How does a small protein grip a site built mostly from loops? On this target, a protease complex subunit PrcB family protein from Flavobacterium, the site mixes exposed backbone, serines, nonpolar side chains and acidic groups. A binder, here a 94-residue minibinder, must cover the greasy parts while replacing the hydrogen bonds that polar groups lose with water. Every structure and binding outcome below is computed, not measured.

Target sequence: MKQIITILSILLLLTSCSNDEQEETAVTFSVIAQDDQFNGDYNNPKINLVINNEAEWNTLKEKMSSYSVSTLKETEIDFTKYQIIAVFDEIRMSSGYSIEVTKVAENEHNRFVQIENFNPGGLSSIITQPFQIIKVSRSAKTVVFQQ

Starting binder: QPLTPLEQLRQRIEQASAEQRERYPPRPQPPSREEFQAQVEFELQVIADYRELAARVGGPEGEEARQLGERLARQLDRQIPRFEAFQAELAAQQ

This is the structural model for those sequences.
Amino acid sequence: MKQIITILSILLLLTSCSNDEQEETAVTFSVIAQDDQFNGDYNNPKINLVINNEAEWNTLKEKMSSYSVSTLKETEIDFTKYQIIAVFDEIRMSSGYSIEVTKVAENEHNRFVQIENFNPGGLSSIITQPFQIIKVSRSAKTVVFQQ
Amino acid sequence: QPLTPLEQLRQRIEQASAEQRERYPPRPQPPSREEFQAQVEFELQVIADYRELAARVGGPEGEEARQLGERLARQLDRQIPRFEAFQAELAAQQ
Repeated sequence: MKQIITILSILLLLTSCSNDEQEETAVTFSVIAQDDQFNGDYNNPKINLVINNEAEWNTLKEKMSSYSVSTLKETEIDFTKYQIIAVFDEIRMSSGYSIEVTKVAENEHNRFVQIENFNPGGLSSIITQPFQIIKVSRSAKTVVFQQ
Repeated sequence: QPLTPLEQLRQRIEQASAEQRERYPPRPQPPSREEFQAQVEFELQVIADYRELAARVGGPEGEEARQLGERLARQLDRQIPRFEAFQAELAAQQ
């Protein structure tokens, strides 16, 4: 219930904001994973990915540790209906950092993905790489990351 | 220009975090139970500090402090079962 209410609340807020900015329309999304342990080799770059097919999705899952795969709320994605967006922070020398998609919106030509990095401080001394993976409706529009 | 209350808190947290990292240097090996307990206690204090500031300071600054505390709390909630799973795996190798 909280996730459904949150998604609906985000949509309502985004339509208000979208009306003020170039005829942008809010796009709902669901979070599939958010964690700070992607793989044990700490060799994944700071990168933002758009995943449009099963082969690309399987390639990402193969890079994930067994722990990080276990954090996925969905492992099978219907790419005729959806695309996956994955955002990766740099390697951090502590916990406490996070990265989030806070907004997805689109106009006629582009899909805009707003990314925010958070550093609350108060950090455990472990090596991490914050990441978030979201599912959003399939689109042929060019995705523009904003950070 | 004077620091805001949130900026002052973040400076104190960063200084305390640097001291914590000196006592428990980051490394690729998972922490011992003693190290993990110290990390949890430290993070709980930071969460409490953000929550206290959010209760004291209103408006966008207070809301930002609240969100930082809640994000850290969610991260800590994930770290605890991850640590216990690691400990269980080590015990099974005995």

Each step mutates the incumbent, the best binder so far, and is compared with it.

## Step 1: L72Q

If the binder is mutated by L72Q, it is predicted to bind less strongly. Leu72, in helix 3, rests against target Pro120; with glutamine, the model cannot place the binder reliably. A polar amide is presumably a poor partner for proline's hydrocarbon ring. The starting design remains the incumbent.

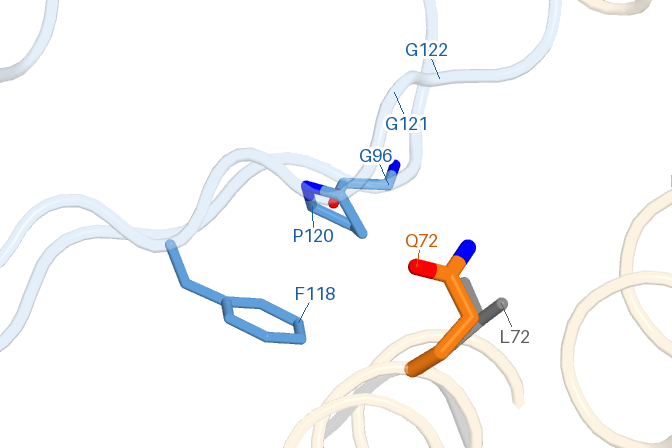
L72Q near target Phe118, Pro120 and Gly121, with the old side chain gray, the new one orange and target residues blue. These views use one predicted model apiece and draw its polar contacts as dashes; the text follows the consensus of the predictions, so the two can differ.

## Step 2: P26L

If P26L were made, predicted binding would be improved. Pro26, in the loop after helix 1, touches target Met93 and Ser125. Leucine keeps both and also reaches Ile126 and Ile127, suggesting that its longer side chain covers this nonpolar patch better.

Elsewhere, binder Arg21 gains hydrogen bonds to the backbone of target Gly122 and Leu123, while binder Tyr50 and Leu68 let go of target Pro120. P26L is carried forward.

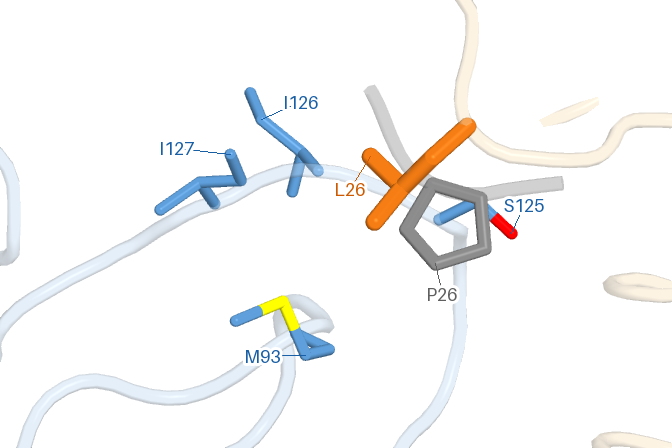
P26L beside target Met93, Ser125, Ile126 and Ile127.

## Step 3: L68E

Consider L68E. It hurts predicted binding badly. Leu68, in helix 3, has no persistent target contact in the incumbent, yet glutamate leaves the docking uncertain. Since this leucine touched target Pro120 in the starting design, a charge here may sit too near a nonpolar surface. We keep leucine.

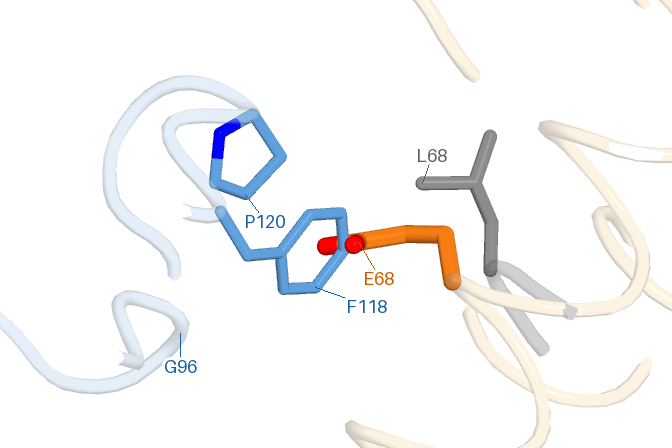
L68E, laid onto the earlier design's pose, near target Gly96, Phe118 and Pro120.

## Step 4: Q20H

Per the model, Q20H greatly impairs recognition of the target. Gln20, in helix 1, makes no lasting contact with it, and the histidine variant finds no dependable binding position. The contacts do not explain this loss. Glutamine stays.

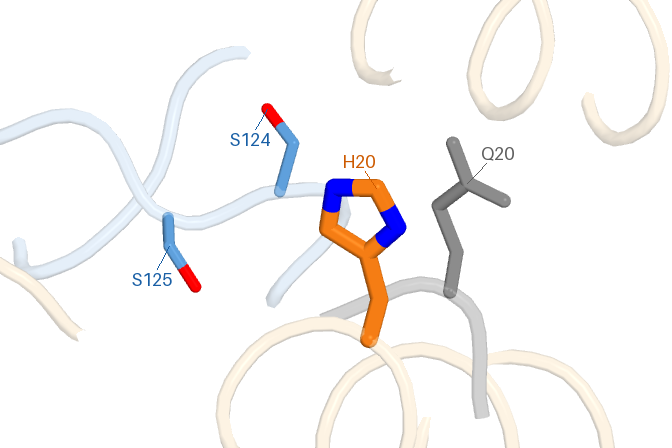
Q20H near target Ser124 and Ser125.

## Step 5: L26E

With L26E, the binder is expected to bind far less strongly. Leu26 lies across target Met93, Ser125, Ile126 and Ile127, whereas glutamate yields no well-defined complex. Burying a carboxylate against methionine and isoleucine probably costs hydration with little in return. The incumbent stands.

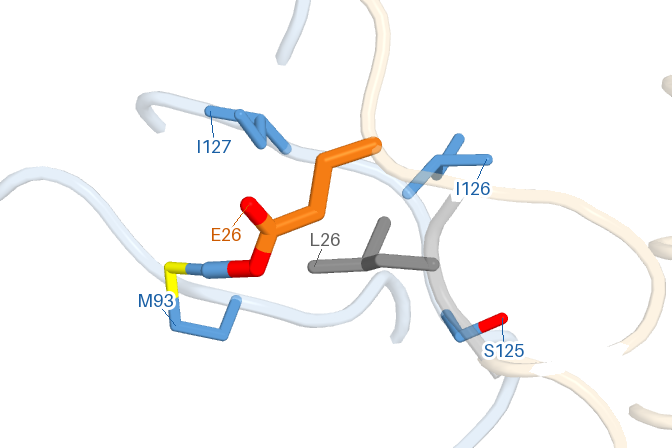
L26E beside target Met93, Ser125, Ile126 and Ile127.

## Step 6: Q39H and F42L

If Q39H and F42L were made, predicted binding would be severely compromised. In helix 2, Gln39 leans on target Ser124 and Phe42 on target Leu123; the double mutant has no trustworthy placement. Histidine may fit awkwardly, or leucine may cover less than the aromatic ring, but we cannot separate the effects. Neither is kept.

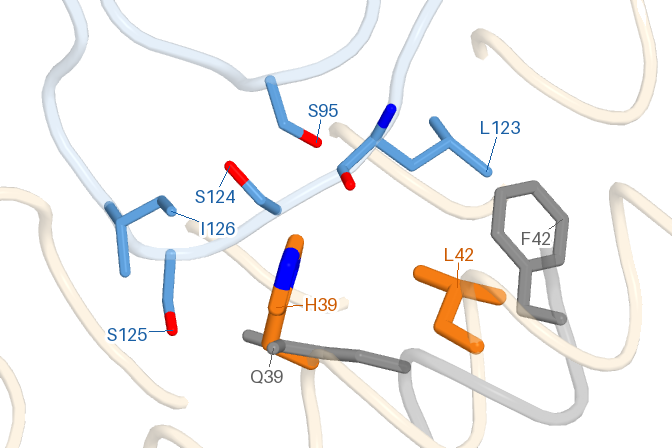
Q39H and F42L near target Leu123, Ser124 and Ser125.

## Step 7: R71A

Let's talk about R71A. It does great harm to computed binding. Arg71, in helix 3, lies against target Phe118, and in the starting design also forms a salt bridge with target Glu100. With alanine, the docking becomes unreliable, plausibly because a methyl group offers neither the reach to cover the ring nor a positive charge. Arginine stays.

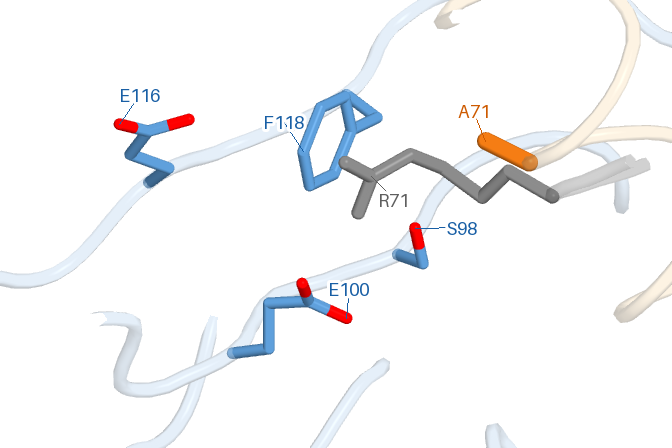
R71A near target Glu100 and Phe118.

## Step 8: L72S and Q75L

Per the model, combining L72S and Q75L sharply impairs recognition. In helix 3, Leu72 now touches target Gly96 and Leu123, while Gln75 meets target Gly96 and hydrogen-bonds to the backbone of target Tyr97. The variant has no settled binding mode. Serine gives up nonpolar bulk and leucine's side chain cannot hydrogen-bond, so either could be responsible. Both are dropped.

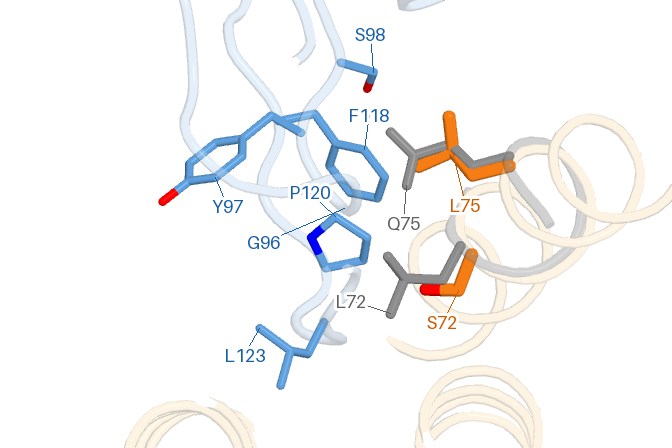
L72S and Q75L near target Gly96, Tyr97 and Leu123.

## Step 9: R82Y

If the binder takes R82Y, it is predicted to bind much less strongly. Arg82, in helix 3, forms salt bridges with target Asp35 and Asp36 and touches target Gln37 and Tyr67. With tyrosine, the model is unsure where the binder sits. A neutral ring cannot balance the aspartates' charge, which likely explains the loss. We retain arginine.

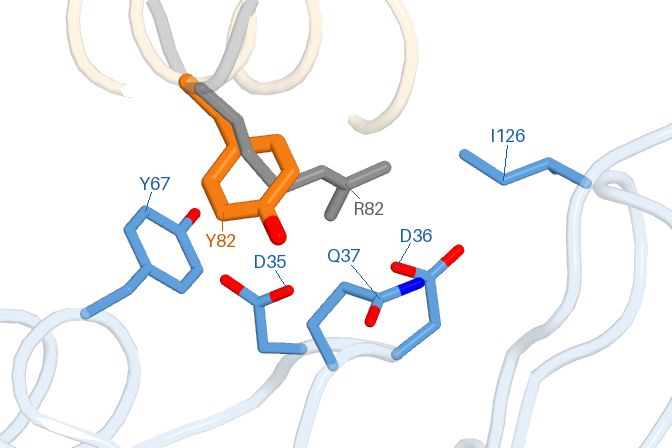
R82Y, laid onto the earlier design's pose, near target Asp35, Asp36, Gln37 and Tyr67.

## Step 10: R10M and L26G

Were R10M and L26G made, modelled binding would be heavily compromised. Arg10, in helix 1, hydrogen-bonds to the backbone of target Asn119, which methionine's side chain cannot replicate. Glycine removes the leucine covering target Met93, Ile126 and Ile127. No convincing complex emerges, and either change could be the cause. The incumbent is unchanged.

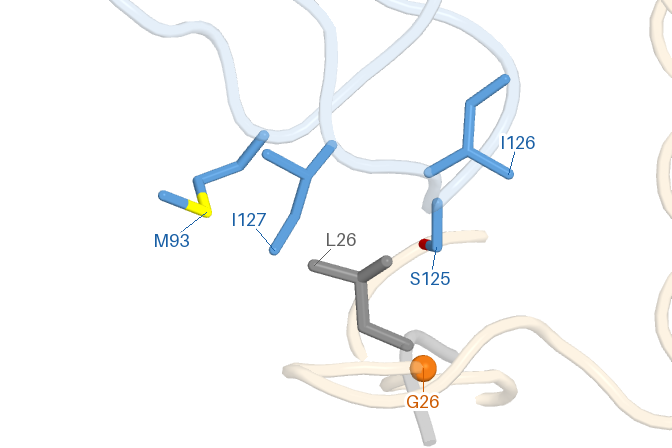
L26G beside target Met93, Ser125, Ile126 and Ile127.

## Step 11: S17G and F83H

Now take S17G with F83H. The pair helps predicted binding greatly. Ser17, in helix 1, hydrogen-bonds to the backbone of target Gly122 and touches Leu123; glycine only grazes them. Position 83, in helix 3, has no sustained target contact as either residue.

Elsewhere, the backbone of binder Leu26 gains a hydrogen bond to target Ser125, and binder Tyr50 recovers its packing and backbone hydrogen bond with target Pro120. Binder Gln75 slips off target Gly96. Removing the serine side chain may let the target loop seat better, but neither mutation is tested alone, so neither can claim the credit. Both are carried forward.

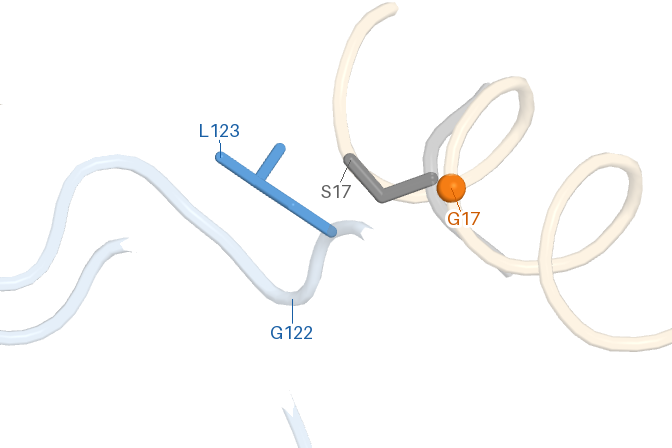
S17G beside target Gly122 and Leu123.

## Step 12: Q87A

Per the model, Q87A strongly impairs recognition. Neither glutamine nor alanine at this helix 3 position holds a target contact, but other contacts shift. The hydrogen bonds from binder Leu26 to target Ser125 and from binder Gln75 to target Asp36 disappear, while binder Arg78 gains a salt bridge with target Asp35. These mixed changes do not clearly explain so large a drop. Gln87 stays.

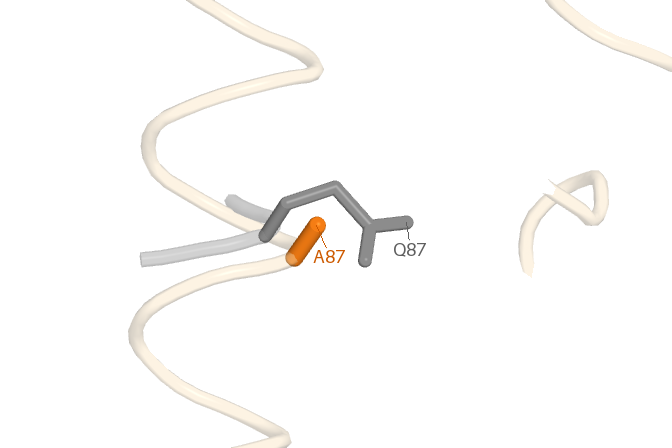
Q87A, with no target residue close enough to be drawn.

## Step 13: E43M and L72Y

Given E43M and L72Y, the binder is expected to bind far more weakly. Glu43, in helix 2, hydrogen-bonds to target Ser95 and Ser124, and Leu72 nestles against target Pro120 and Leu123. The variant cannot be docked with confidence. Methionine may leave the serines unsatisfied, or tyrosine may crowd the loop. Neither is adopted.

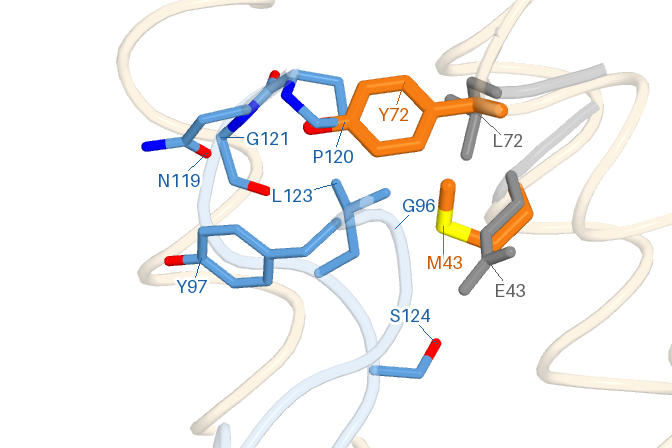
E43M and L72Y, laid onto the earlier design's pose, near target Pro120, Leu123 and Ser124.

## Step 14: L26V

If L26V were made, predicted binding would be badly compromised. Leu26 now covers target Ser125, Ile126 and Ile127, and its backbone hydrogen-bonds to that serine. Valine gives no reliable arrangement. It is nonpolar too, but shorter and branched next to the backbone, so reach and shape appear to matter alongside greasiness. Leucine remains.

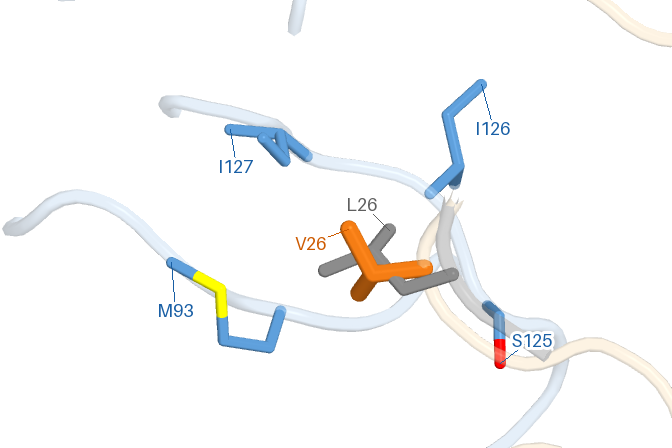
L26V, laid onto the earlier design's pose, beside target Met93, Ser125, Ile126 and Ile127.

## Step 15: E43D and L72I

Let's look at E43D with L72I. Together they hurt computed binding severely, and the binder's position becomes uncertain. Aspartate keeps the charge of Glu43 but may fall short of target Ser95 and Ser124. Isoleucine keeps the size of Leu72 but presents a different shape to target Pro120 and Leu123. We cannot tell which matters more, and keep neither.

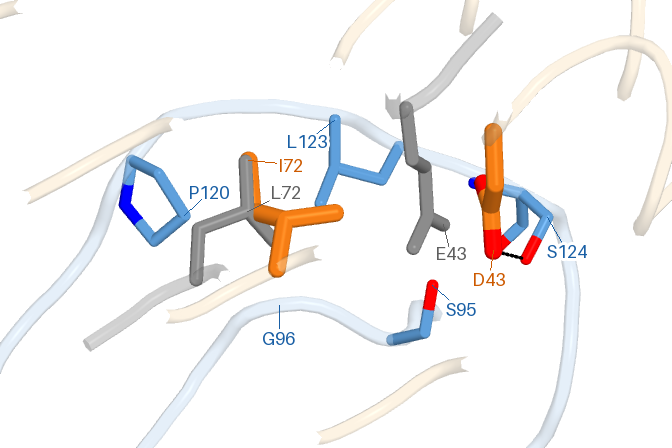
E43D and L72I near target Ser95, Pro120, Leu123 and Ser124.

## Step 16: S32P

Per the model, S32P leaves recognition about intact. Neither serine nor proline at this loop position engages the target steadily, which may explain the tolerance. Binder Leu68 picks up a contact with target Pro120, without evident benefit. The incumbent stays.

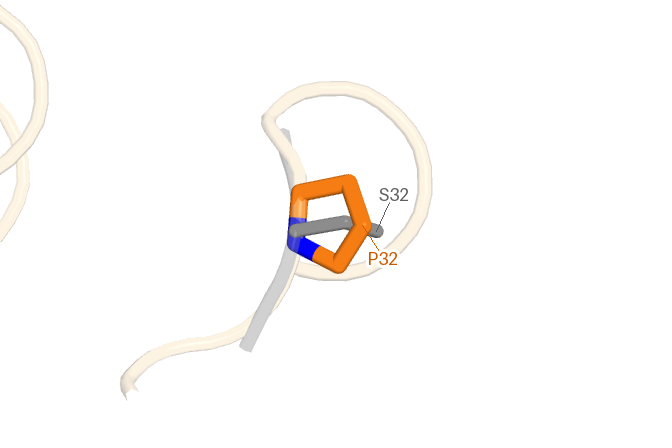
S32P, with no target residue close enough to be drawn.

## What this target wants

The best design comes from step 11 and carries S17G, P26L and F83H. It is predicted to bind far better than the start, with a confidently modelled interface.

Final binder: QPLTPLEQLRQRIEQAGAEQRERYPLRPQPPSREEFQAQVEFELQVIADYRELAARVGGPEGEEARQLGERLARQLDRQIPRHEAFQAELAAQQ

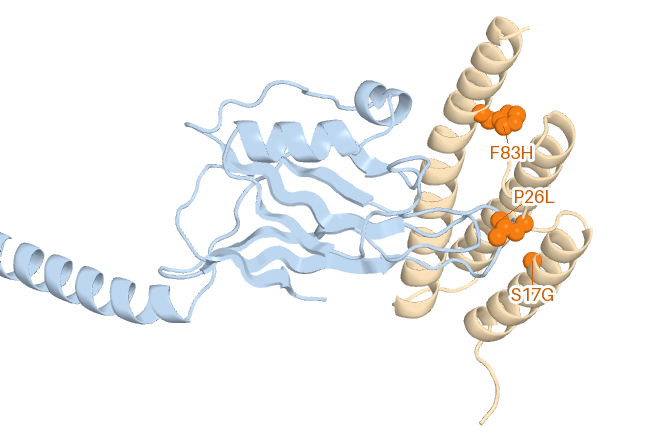
The final complex, with the target pale blue, the binder pale orange and side chains that differ from the start as orange spheres.

The predictions favor nonpolar cover for the target's loops: binder Leu26 on target Ile126 and Ile127, and binder Leu72 on target Pro120 and Leu123. Binder Phe42 and Val46 also meet target Leu123, and binder Leu68 meets target Phe118.

Around these, they favor long, positively charged side chains, with binder Arg71 at target Glu100 and Phe118, and binder Arg82 at target Asp35 and Asp36. Binder Arg10, Arg21 and Tyr50 hydrogen-bond to the target's loop backbone, and binder Glu43 to target Ser95 and Ser124, though none is tested alone. Gly17 and His83 are supported only as a pair.

On the binder, the predictions argue against glutamate at 26 or 68, valine at 26, glutamine at 72, and giving up arginine at 71 or 82. They also favor keeping Gln20 and Gln87: a residue without a steady target contact is not necessarily free to change.